Biochemist: The target is an archaeal hydrogenase maturation protease: MKIISVGNEMREDDSIALELAEQIGAVKAFTNPENFINEGDEVIIVDAVDFNAEPGSVREFNTEEIAEFALSTTHNVSVFVLENFCKIIKIIGIQPKNTGYGKGLSMELKEKKEEIISQVRKLINE

The starting design is a 65-residue minibinder: MKLTKKEKLKILVEISKDIYEKLKSSPDYGNPKDYGIGEAPAKDEKEFFKQFYEFVKKVAKEVLK

Computed backbone of the complex, before any changes:
């Protein structure tokens, strides 16, 4: 099983999964998860997902559910292609506050970082 | 000289991203049906890209068989 962190460093909170990668045992795939996945791999994807929750909220999705929320970023195109190449076990979404152009997490996500890590680890192990 | 499934995957991802960016950056991205990616008109950008993602899934299923 592989844990893949997807995100864009130049899009504020869209980098949250990349920032957590080391602590959750994930590969930093940036916007190209397909480069880190072999045919038939079992994969958990960690990503910023706007699901209309409080910033820093964490939720599990399947690929059908994610389609409803994945409209705001280009790297999600890879996820929809990948479901025909590997086994996506689950997608763990982290609610961003800001996804405008720029480096760095919002203060809200910085302050909640340890809590987010804990919640993501629980969902990886379930 | 046949492409491997992983080579097909990478090419499909690149093409799909390029199409997505062109559609997203267009001031009038229009109706999914006019691009051959959907069966019905989209009410808004959200519905348009939902149909786009469903189209990408269908193409990927055929290409990566």
């Amino acid at each position: 099983m592989k844990i893949i962190s997807v995100g864009n460093e130049m899009r504020e909170d869209d980098s949250i999964a990349l920032e957590l990668a080391e602590q959750i045992g994930a590969v930093k795939a940036f916007t190209n998860p397909e480069n880190f996945i072999n045919e038939g791999d079992e994969v958990i994807i960690v990503d910023a997902v706007d699901f209309n929750a409080e910033p820093g909220s964490v939720r599990e999705f399947n690929t059908e559910e994610i389609a409803e929320f994945a409209l705001s970023t280009t790297h999600n195109v890879s996820v929809f292609v990948l479901e025909n190449f590997c086994k996506i076990i689950k997608i763990i979404g982290i609610q961003p506050k800001n996804t405008g152009y720029g480096k760095g997490l919002s203060m809200e996500l910085k302050e909640k970082k340890e809590e987010i890590i804990s919640q993501v680890r629980k969902l990886i192990n379930e | 000289m046949k492409l491997t499934k992983k080579e097909k995957l990478k090419i499909l991802v690149e093409i799909s991203k390029d199409i997505y960016e062109k559609l997203k950056s267009s001031p009038d991205y229009g109706n999914p049906k006019d691009y051959g990616i959907g069966e019905a008109p989209a009410k808004d950008e959200k519905e348009f890209f939902k149909q786009f993602y469903e189209f990408v899934k269908k193409v990927a299923k055929e290409v990566l068989k």

How does it sit?

Structural biologist: Every structure, gain, loss and tie here is computed rather than measured. Residues are the binder's unless I call them the target's. On helix 1, Leu9, Leu12 and Val13 gather around target Val81, while Lys5 pairs with target Glu39. On helix 2, Tyr53 rests against target Val77 and Phe80, and Lys46 and Lys50 form salt bridges with target Glu68.

Biochemist: What does p.Leu12Ala do?

Structural biologist: Predicted binding is weaker. Leu12 covers target Val81, which alanine is probably too short to do, though this candidate cannot be placed reliably.

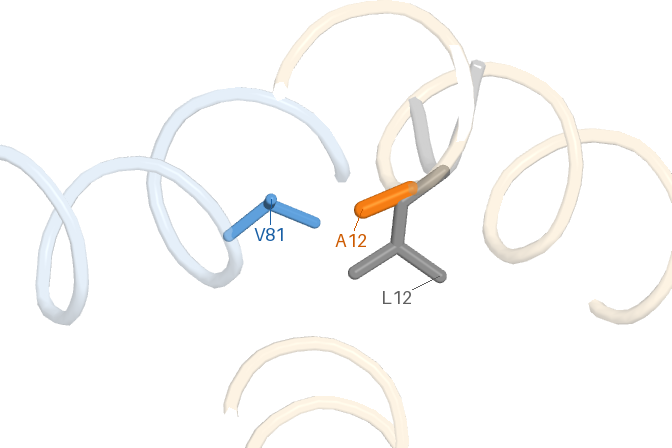
Substitution p.Leu12Ala beside target Val81, with the old side chain gray, the new one orange and the target blue. Throughout, dashed lines are the polar contacts of just the one model drawn; the text counts only contacts that most of the models share.

Biochemist: And p.Val13Thr/p.Ser16Met/p.Tyr53Arg?

Structural biologist: Predicted affinity rises, making this the running best. Arg53 gives up tyrosine's hydrogen bond to the target Ala70 backbone, but still lies against target Phe80 and gains a salt bridge with target Glu83. Met16 settles onto target Val81, which serine only grazes and Thr13 now leaves. Any of them could be responsible.

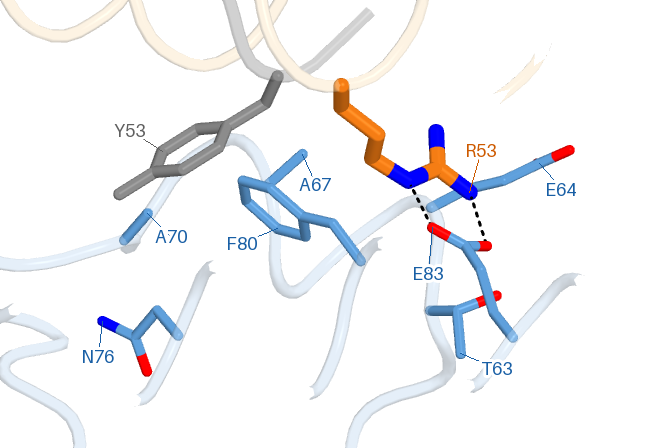
Substitution p.Tyr53Arg with target Glu64, Phe80 and Glu83.

Biochemist: How does p.Tyr20Phe/p.Phe49Val compare?

Structural biologist: It is superior by the score, and both substitutions carry forward. On helix 1, Phe20 keeps target Val77 and releases target Thr74. On helix 2, Val49 exchanges target Ala70 for target Phe80. Arg53 also gains a salt bridge with target Glu64, perhaps because a smaller neighbor leaves it room.

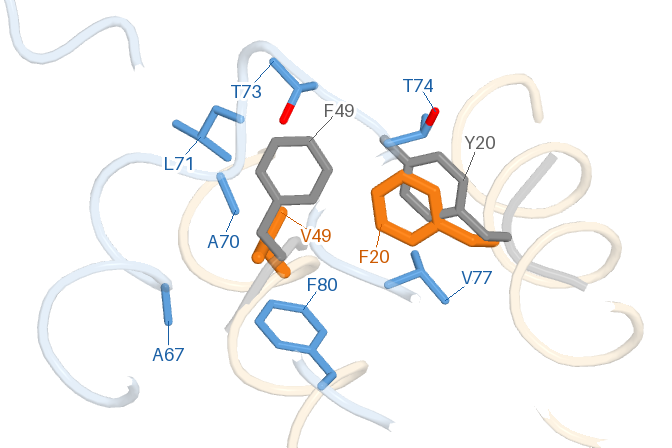
Substitutions p.Tyr20Phe/p.Phe49Val with target Leu71, Val77 and Phe80.

Biochemist: What about p.Phe20Leu/p.Lys57Arg?

Structural biologist: A predicted loss. Leu20 still meets target Val77, and Arg57, like lysine, only brushes target Asn84. However, Lys17 loses its hydrogen bond to target Ser78, so removing the ring may shift helix 1.

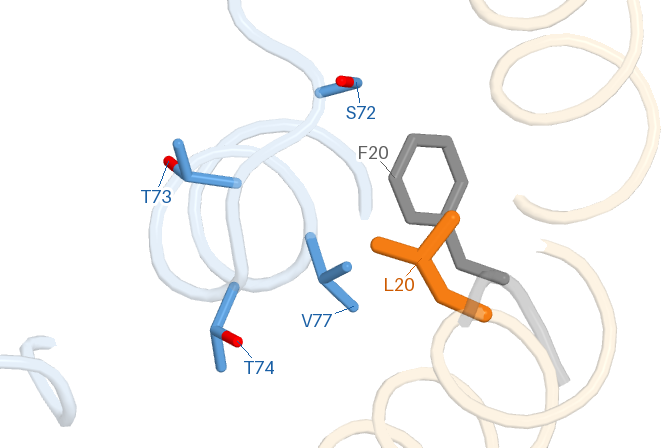
Substitution p.Phe20Leu near target Thr74 and Val77.

Biochemist: And p.Glu45Pro/p.Val56Glu/p.Lys57Glu, all on helix 2?

Structural biologist: Predicted affinity falls sharply, and the binding geometry is uncertain. Val56 normally sits against target Phe80 and Val81, where burying a carboxylate should be costly. Proline could also disturb the helix.

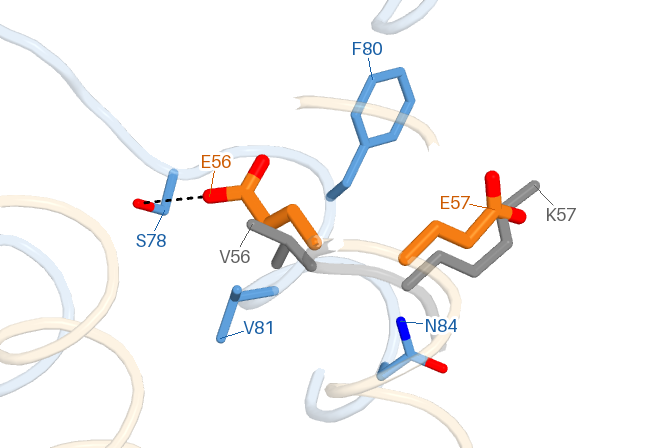
Substitutions p.Val56Glu/p.Lys57Glu with target Phe80, Val81 and Asn84.

Biochemist: What happens with p.Lys17His/p.Glu21Asp?

Structural biologist: Predicted binding is about the same, so the running best stands. His17 keeps the hydrogen bond to target Ser78 and bonds to the target backbone at Thr74 instead of Thr31. That may offset the shorter Asp21 withdrawing from target Thr74.

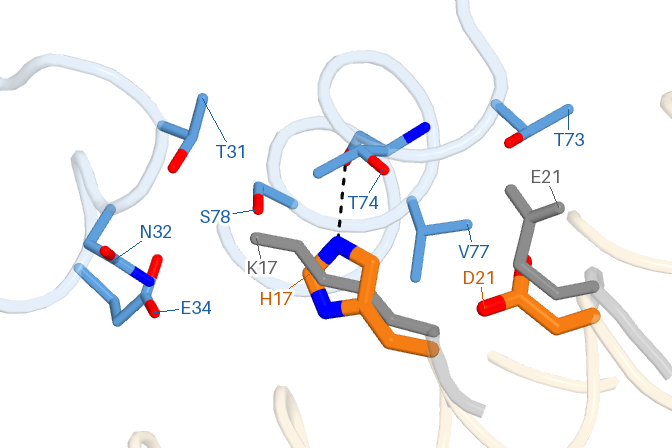
Substitutions p.Lys17His/p.Glu21Asp with target Thr31, Thr74 and Ser78.

Biochemist: And p.Gln51Ala?

Structural biologist: It is level by the score and is not kept. Neither side chain at this helix 2 position makes lasting contact with the target.

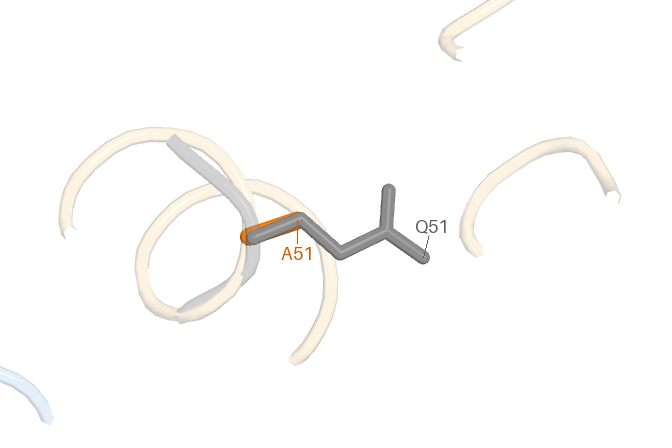
Substitution p.Gln51Ala, with no target residue close enough to draw.

Biochemist: How does p.Lys6Gln/p.Leu9Phe/p.Lys50Ala fare?

Structural biologist: Predicted binding is weaker. Phe9 retains leucine's partners, but Gln6 drops the hydrogen bond to target Asn38, and Ala50 cannot form the salt bridge with target Glu68. Those polar losses may outweigh the added packing against target Val81 and Phe85.

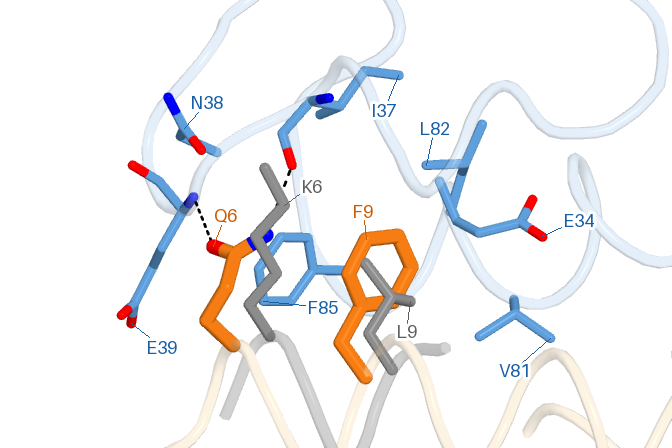
Substitutions p.Lys6Gln/p.Leu9Phe with target Asn38, Leu82 and Phe85.

Biochemist: What of p.Glu21Lys/p.Lys46His/p.Val56Tyr?

Structural biologist: A large predicted loss. Tyr56 contacts target Val77 in place of target Phe80, while Leu12 and Met16 both come off target Val81, suggesting that the ring pries this hydrophobic cluster apart. His46 also loses most of lysine's contact, whereas Lys21 stays on target Thr74.

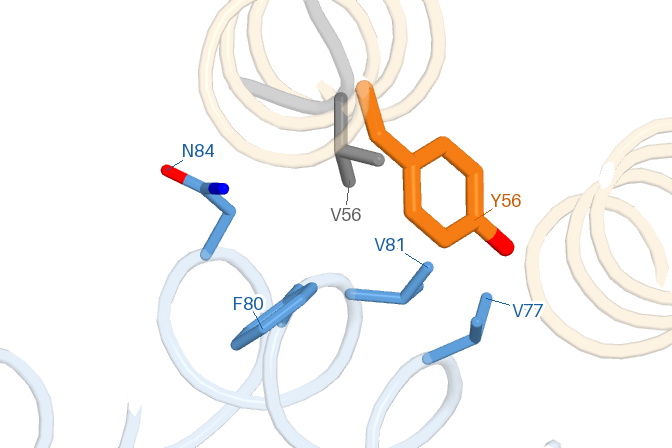
Substitution p.Val56Tyr with target Val77, Phe80 and Val81.

Biochemist: And p.Lys5Tyr/p.Val56Phe?

Structural biologist: That candidate is far inferior by the score, with no dependable placement. Tyrosine cannot reproduce the Lys5 salt bridge to target Glu39, and Phe56 may crowd target Phe80 and Val81.

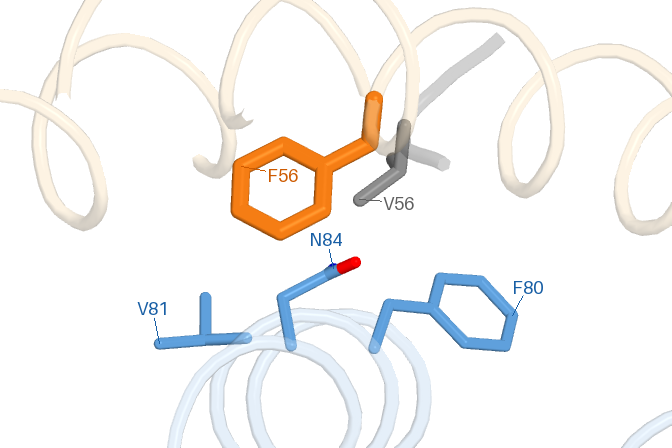
Substitution p.Val56Phe with target Phe80, Val81 and Asn84.

Biochemist: What does p.Lys5Glu/p.Leu9Trp/p.Ala60Glu give?

Structural biologist: Predicted binding is much weaker, and the new contacts are uncertain. Judging from the old ones, Glu5 could repel target Glu39, Trp9 could overfill the space by target Leu82 and Phe85, and Glu60 may not fit against target Asn84.

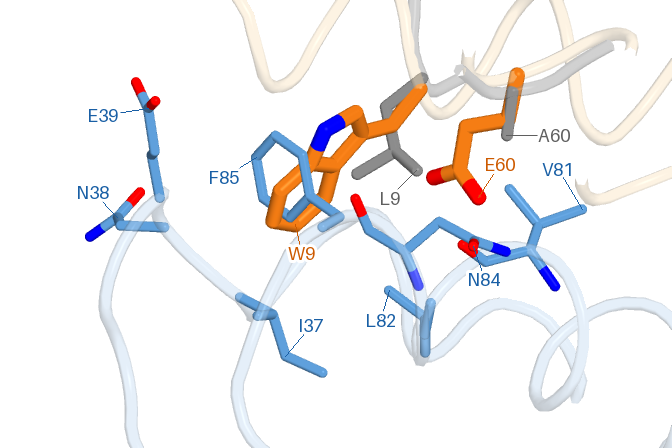
Substitutions p.Leu9Trp/p.Ala60Glu, laid onto the earlier design's pose, with target Leu82, Asn84 and Phe85.

Biochemist: And p.Phe20Ala alone?

Structural biologist: Predicted affinity falls. Alanine scarcely reaches target Val77, so the ring's cover of that nonpolar side chain seems to matter. The salt bridge from Lys50 to target Glu68 also disappears.

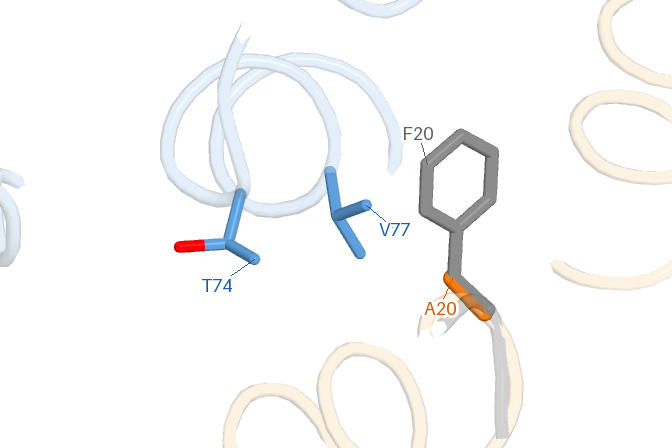
Substitution p.Phe20Ala with target Thr74 and Val77.

Biochemist: How about p.Leu9Ile/p.Lys46Ala/p.Lys57Arg?

Structural biologist: Predicted affinity is essentially unchanged, and none carries forward. Ile9 keeps only target Phe85, and Ala46 lets go of target Glu68 and Leu71. Leu12 and Ala60 now reach target Phe85, which may compensate.

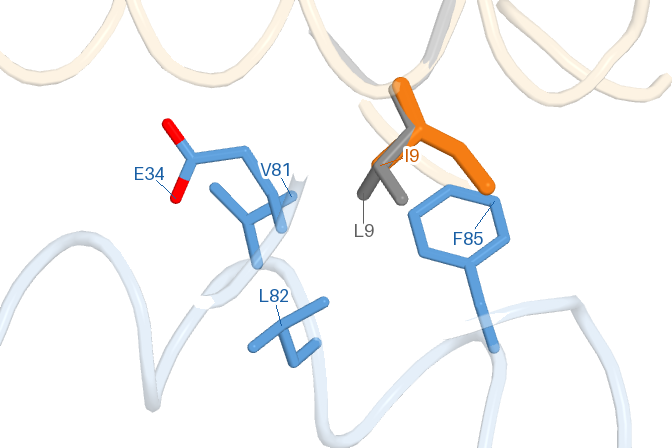
Substitution p.Leu9Ile with target Glu34, Leu82 and Phe85.

Biochemist: And p.Val49Ile?

Structural biologist: A tie by the score, so valine stays. Isoleucine holds target Phe80 and swaps target Leu71 for target Ala67, apparently an even exchange of nonpolar contacts.

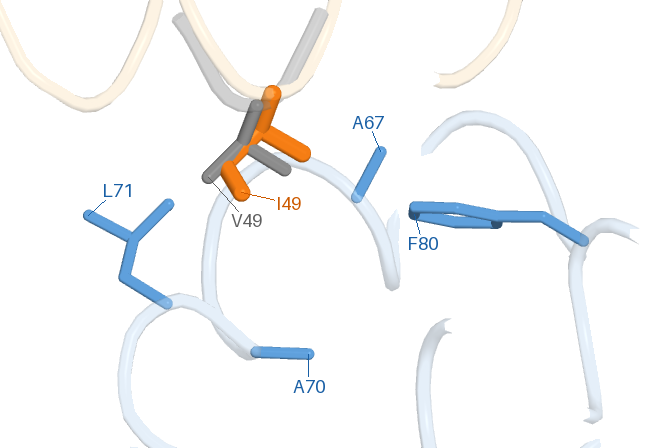
Substitution p.Val49Ile with target Ala67, Leu71 and Phe80.

Biochemist: What comes of p.Glu14Trp/p.Phe20Ile?

Structural biologist: It is inferior by the score. Position 14, on helix 1, has no persistent partner either way. Ile20 still touches target Val77, though perhaps less effectively than a ring, and Lys50 again loses its bridge to target Glu68.

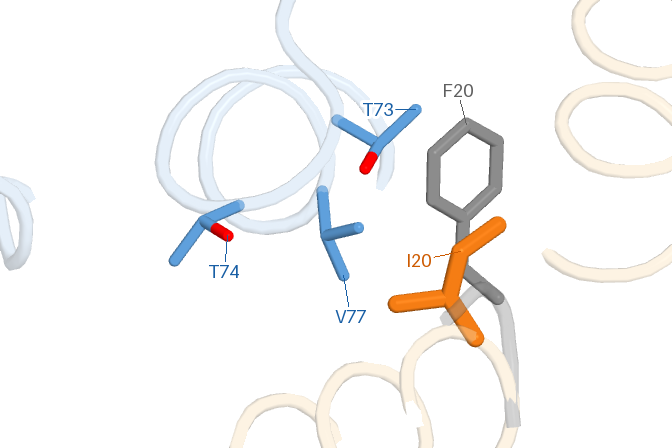
Substitution p.Phe20Ile with target Thr73, Thr74 and Val77.

Biochemist: And p.Lys10Leu?

Structural biologist: Predicted binding is stronger, and this becomes the running best. Position 10 moves its contact from target Asn35 to target Glu34, while Lys6 and Lys46 gain hydrogen bonds to the target backbone at Glu34 and Glu68, respectively. Leucine on helix 1 may help both helices seat more snugly.

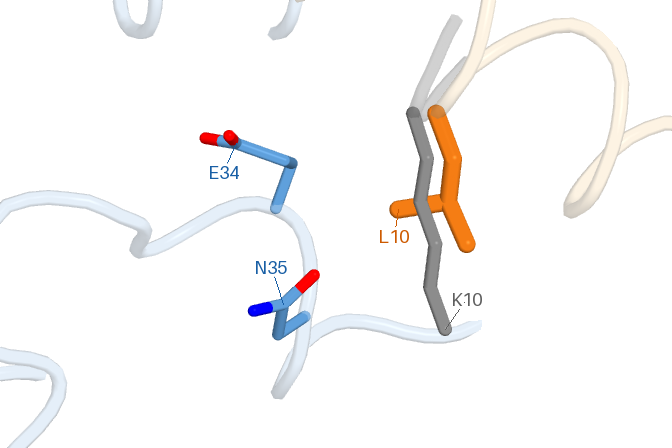
Substitution p.Lys10Leu with target Glu34 and Asn35.

Biochemist: What does p.Lys24Asn/p.Glu45Lys do?

Structural biologist: Predicted affinity holds steady, so neither is adopted. Position 24 on helix 1 stays out of contact. Lys45 reaches target Ala70, but Lys46 and Lys50 lose their bonds to target Glu68, possibly cancelling any benefit.

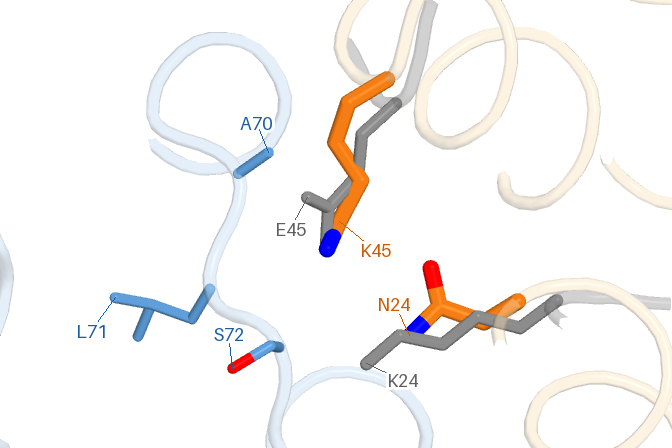
Substitutions p.Lys24Asn/p.Glu45Lys with target Ala70, Leu71 and Ser72.

Biochemist: And p.Lys6Gln/p.Phe20Trp/p.Ala60Arg?

Structural biologist: Predicted affinity falls steeply. Trp20 adds target Thr74, and Arg60 trades alanine's contact with target Asn84 for hydrogen bonds to the nearby target backbone. Yet Gln6 loses target Asn38, and Leu9 leaves target Glu34 and Leu82. The added bulk may displace helix 1, though no single substitution can be blamed.

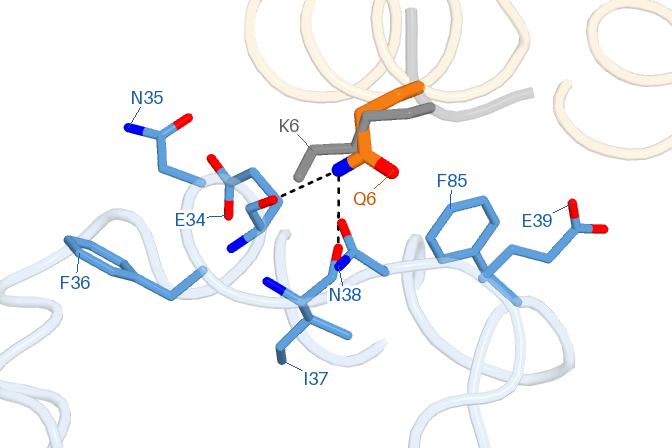
Substitution p.Lys6Gln with target Glu34, Ile37, Asn38 and Phe85.

Biochemist: Which design is best overall?

Structural biologist: The one carrying p.Lys10Leu/p.Val13Thr/p.Ser16Met/p.Tyr20Phe/p.Phe49Val/p.Tyr53Arg. Its predicted binding is far stronger than the starting design's, and its interface is modelled with confidence. Its sequence is: MKLTKKEKLLILTEIMKDIFEKLKSSPDYGNPKDYGIGEAPAKDEKEFVKQFREFVKKVAKEVLK

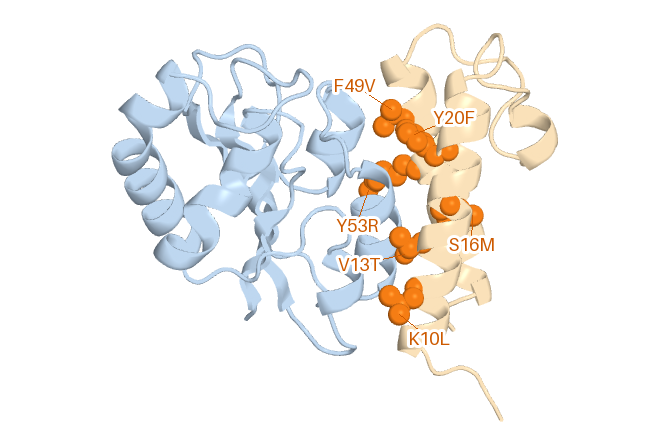
The whole final complex, with the target pale blue, the binder pale orange and side chains that differ from the start as orange spheres.

Biochemist: So what does this target want from a binder?

Structural biologist: The predictions favor closely fitted nonpolar side chains over target Val77, Phe80, Val81 and Phe85. That means Leu9, Leu12, Met16 and Phe20 on helix 1, with valine or isoleucine at 49, a compact Val56 and a small Ala60 on helix 2. Leu10 and Thr13 extend the packing to target Glu34.

Around that patch, they favor basic side chains facing the target's acids: Lys5 with target Glu39, Lys17 with target Glu34, Lys50 with target Glu68, and Arg53 with target Glu64 and Glu83. Lys6 supplies hydrogen bonds around target Asn38. Histidine appears tolerated at 17, and Lys46 looks dispensable.

They disfavor trimming Leu12 or Phe20 to alanine. Aliphatic replacements at 20, rings or an acid at 56, long charged residues at 60 and replacing Lys5 or Lys6 also accompany predicted losses, though always alongside other substitutions, so those warnings are less certain.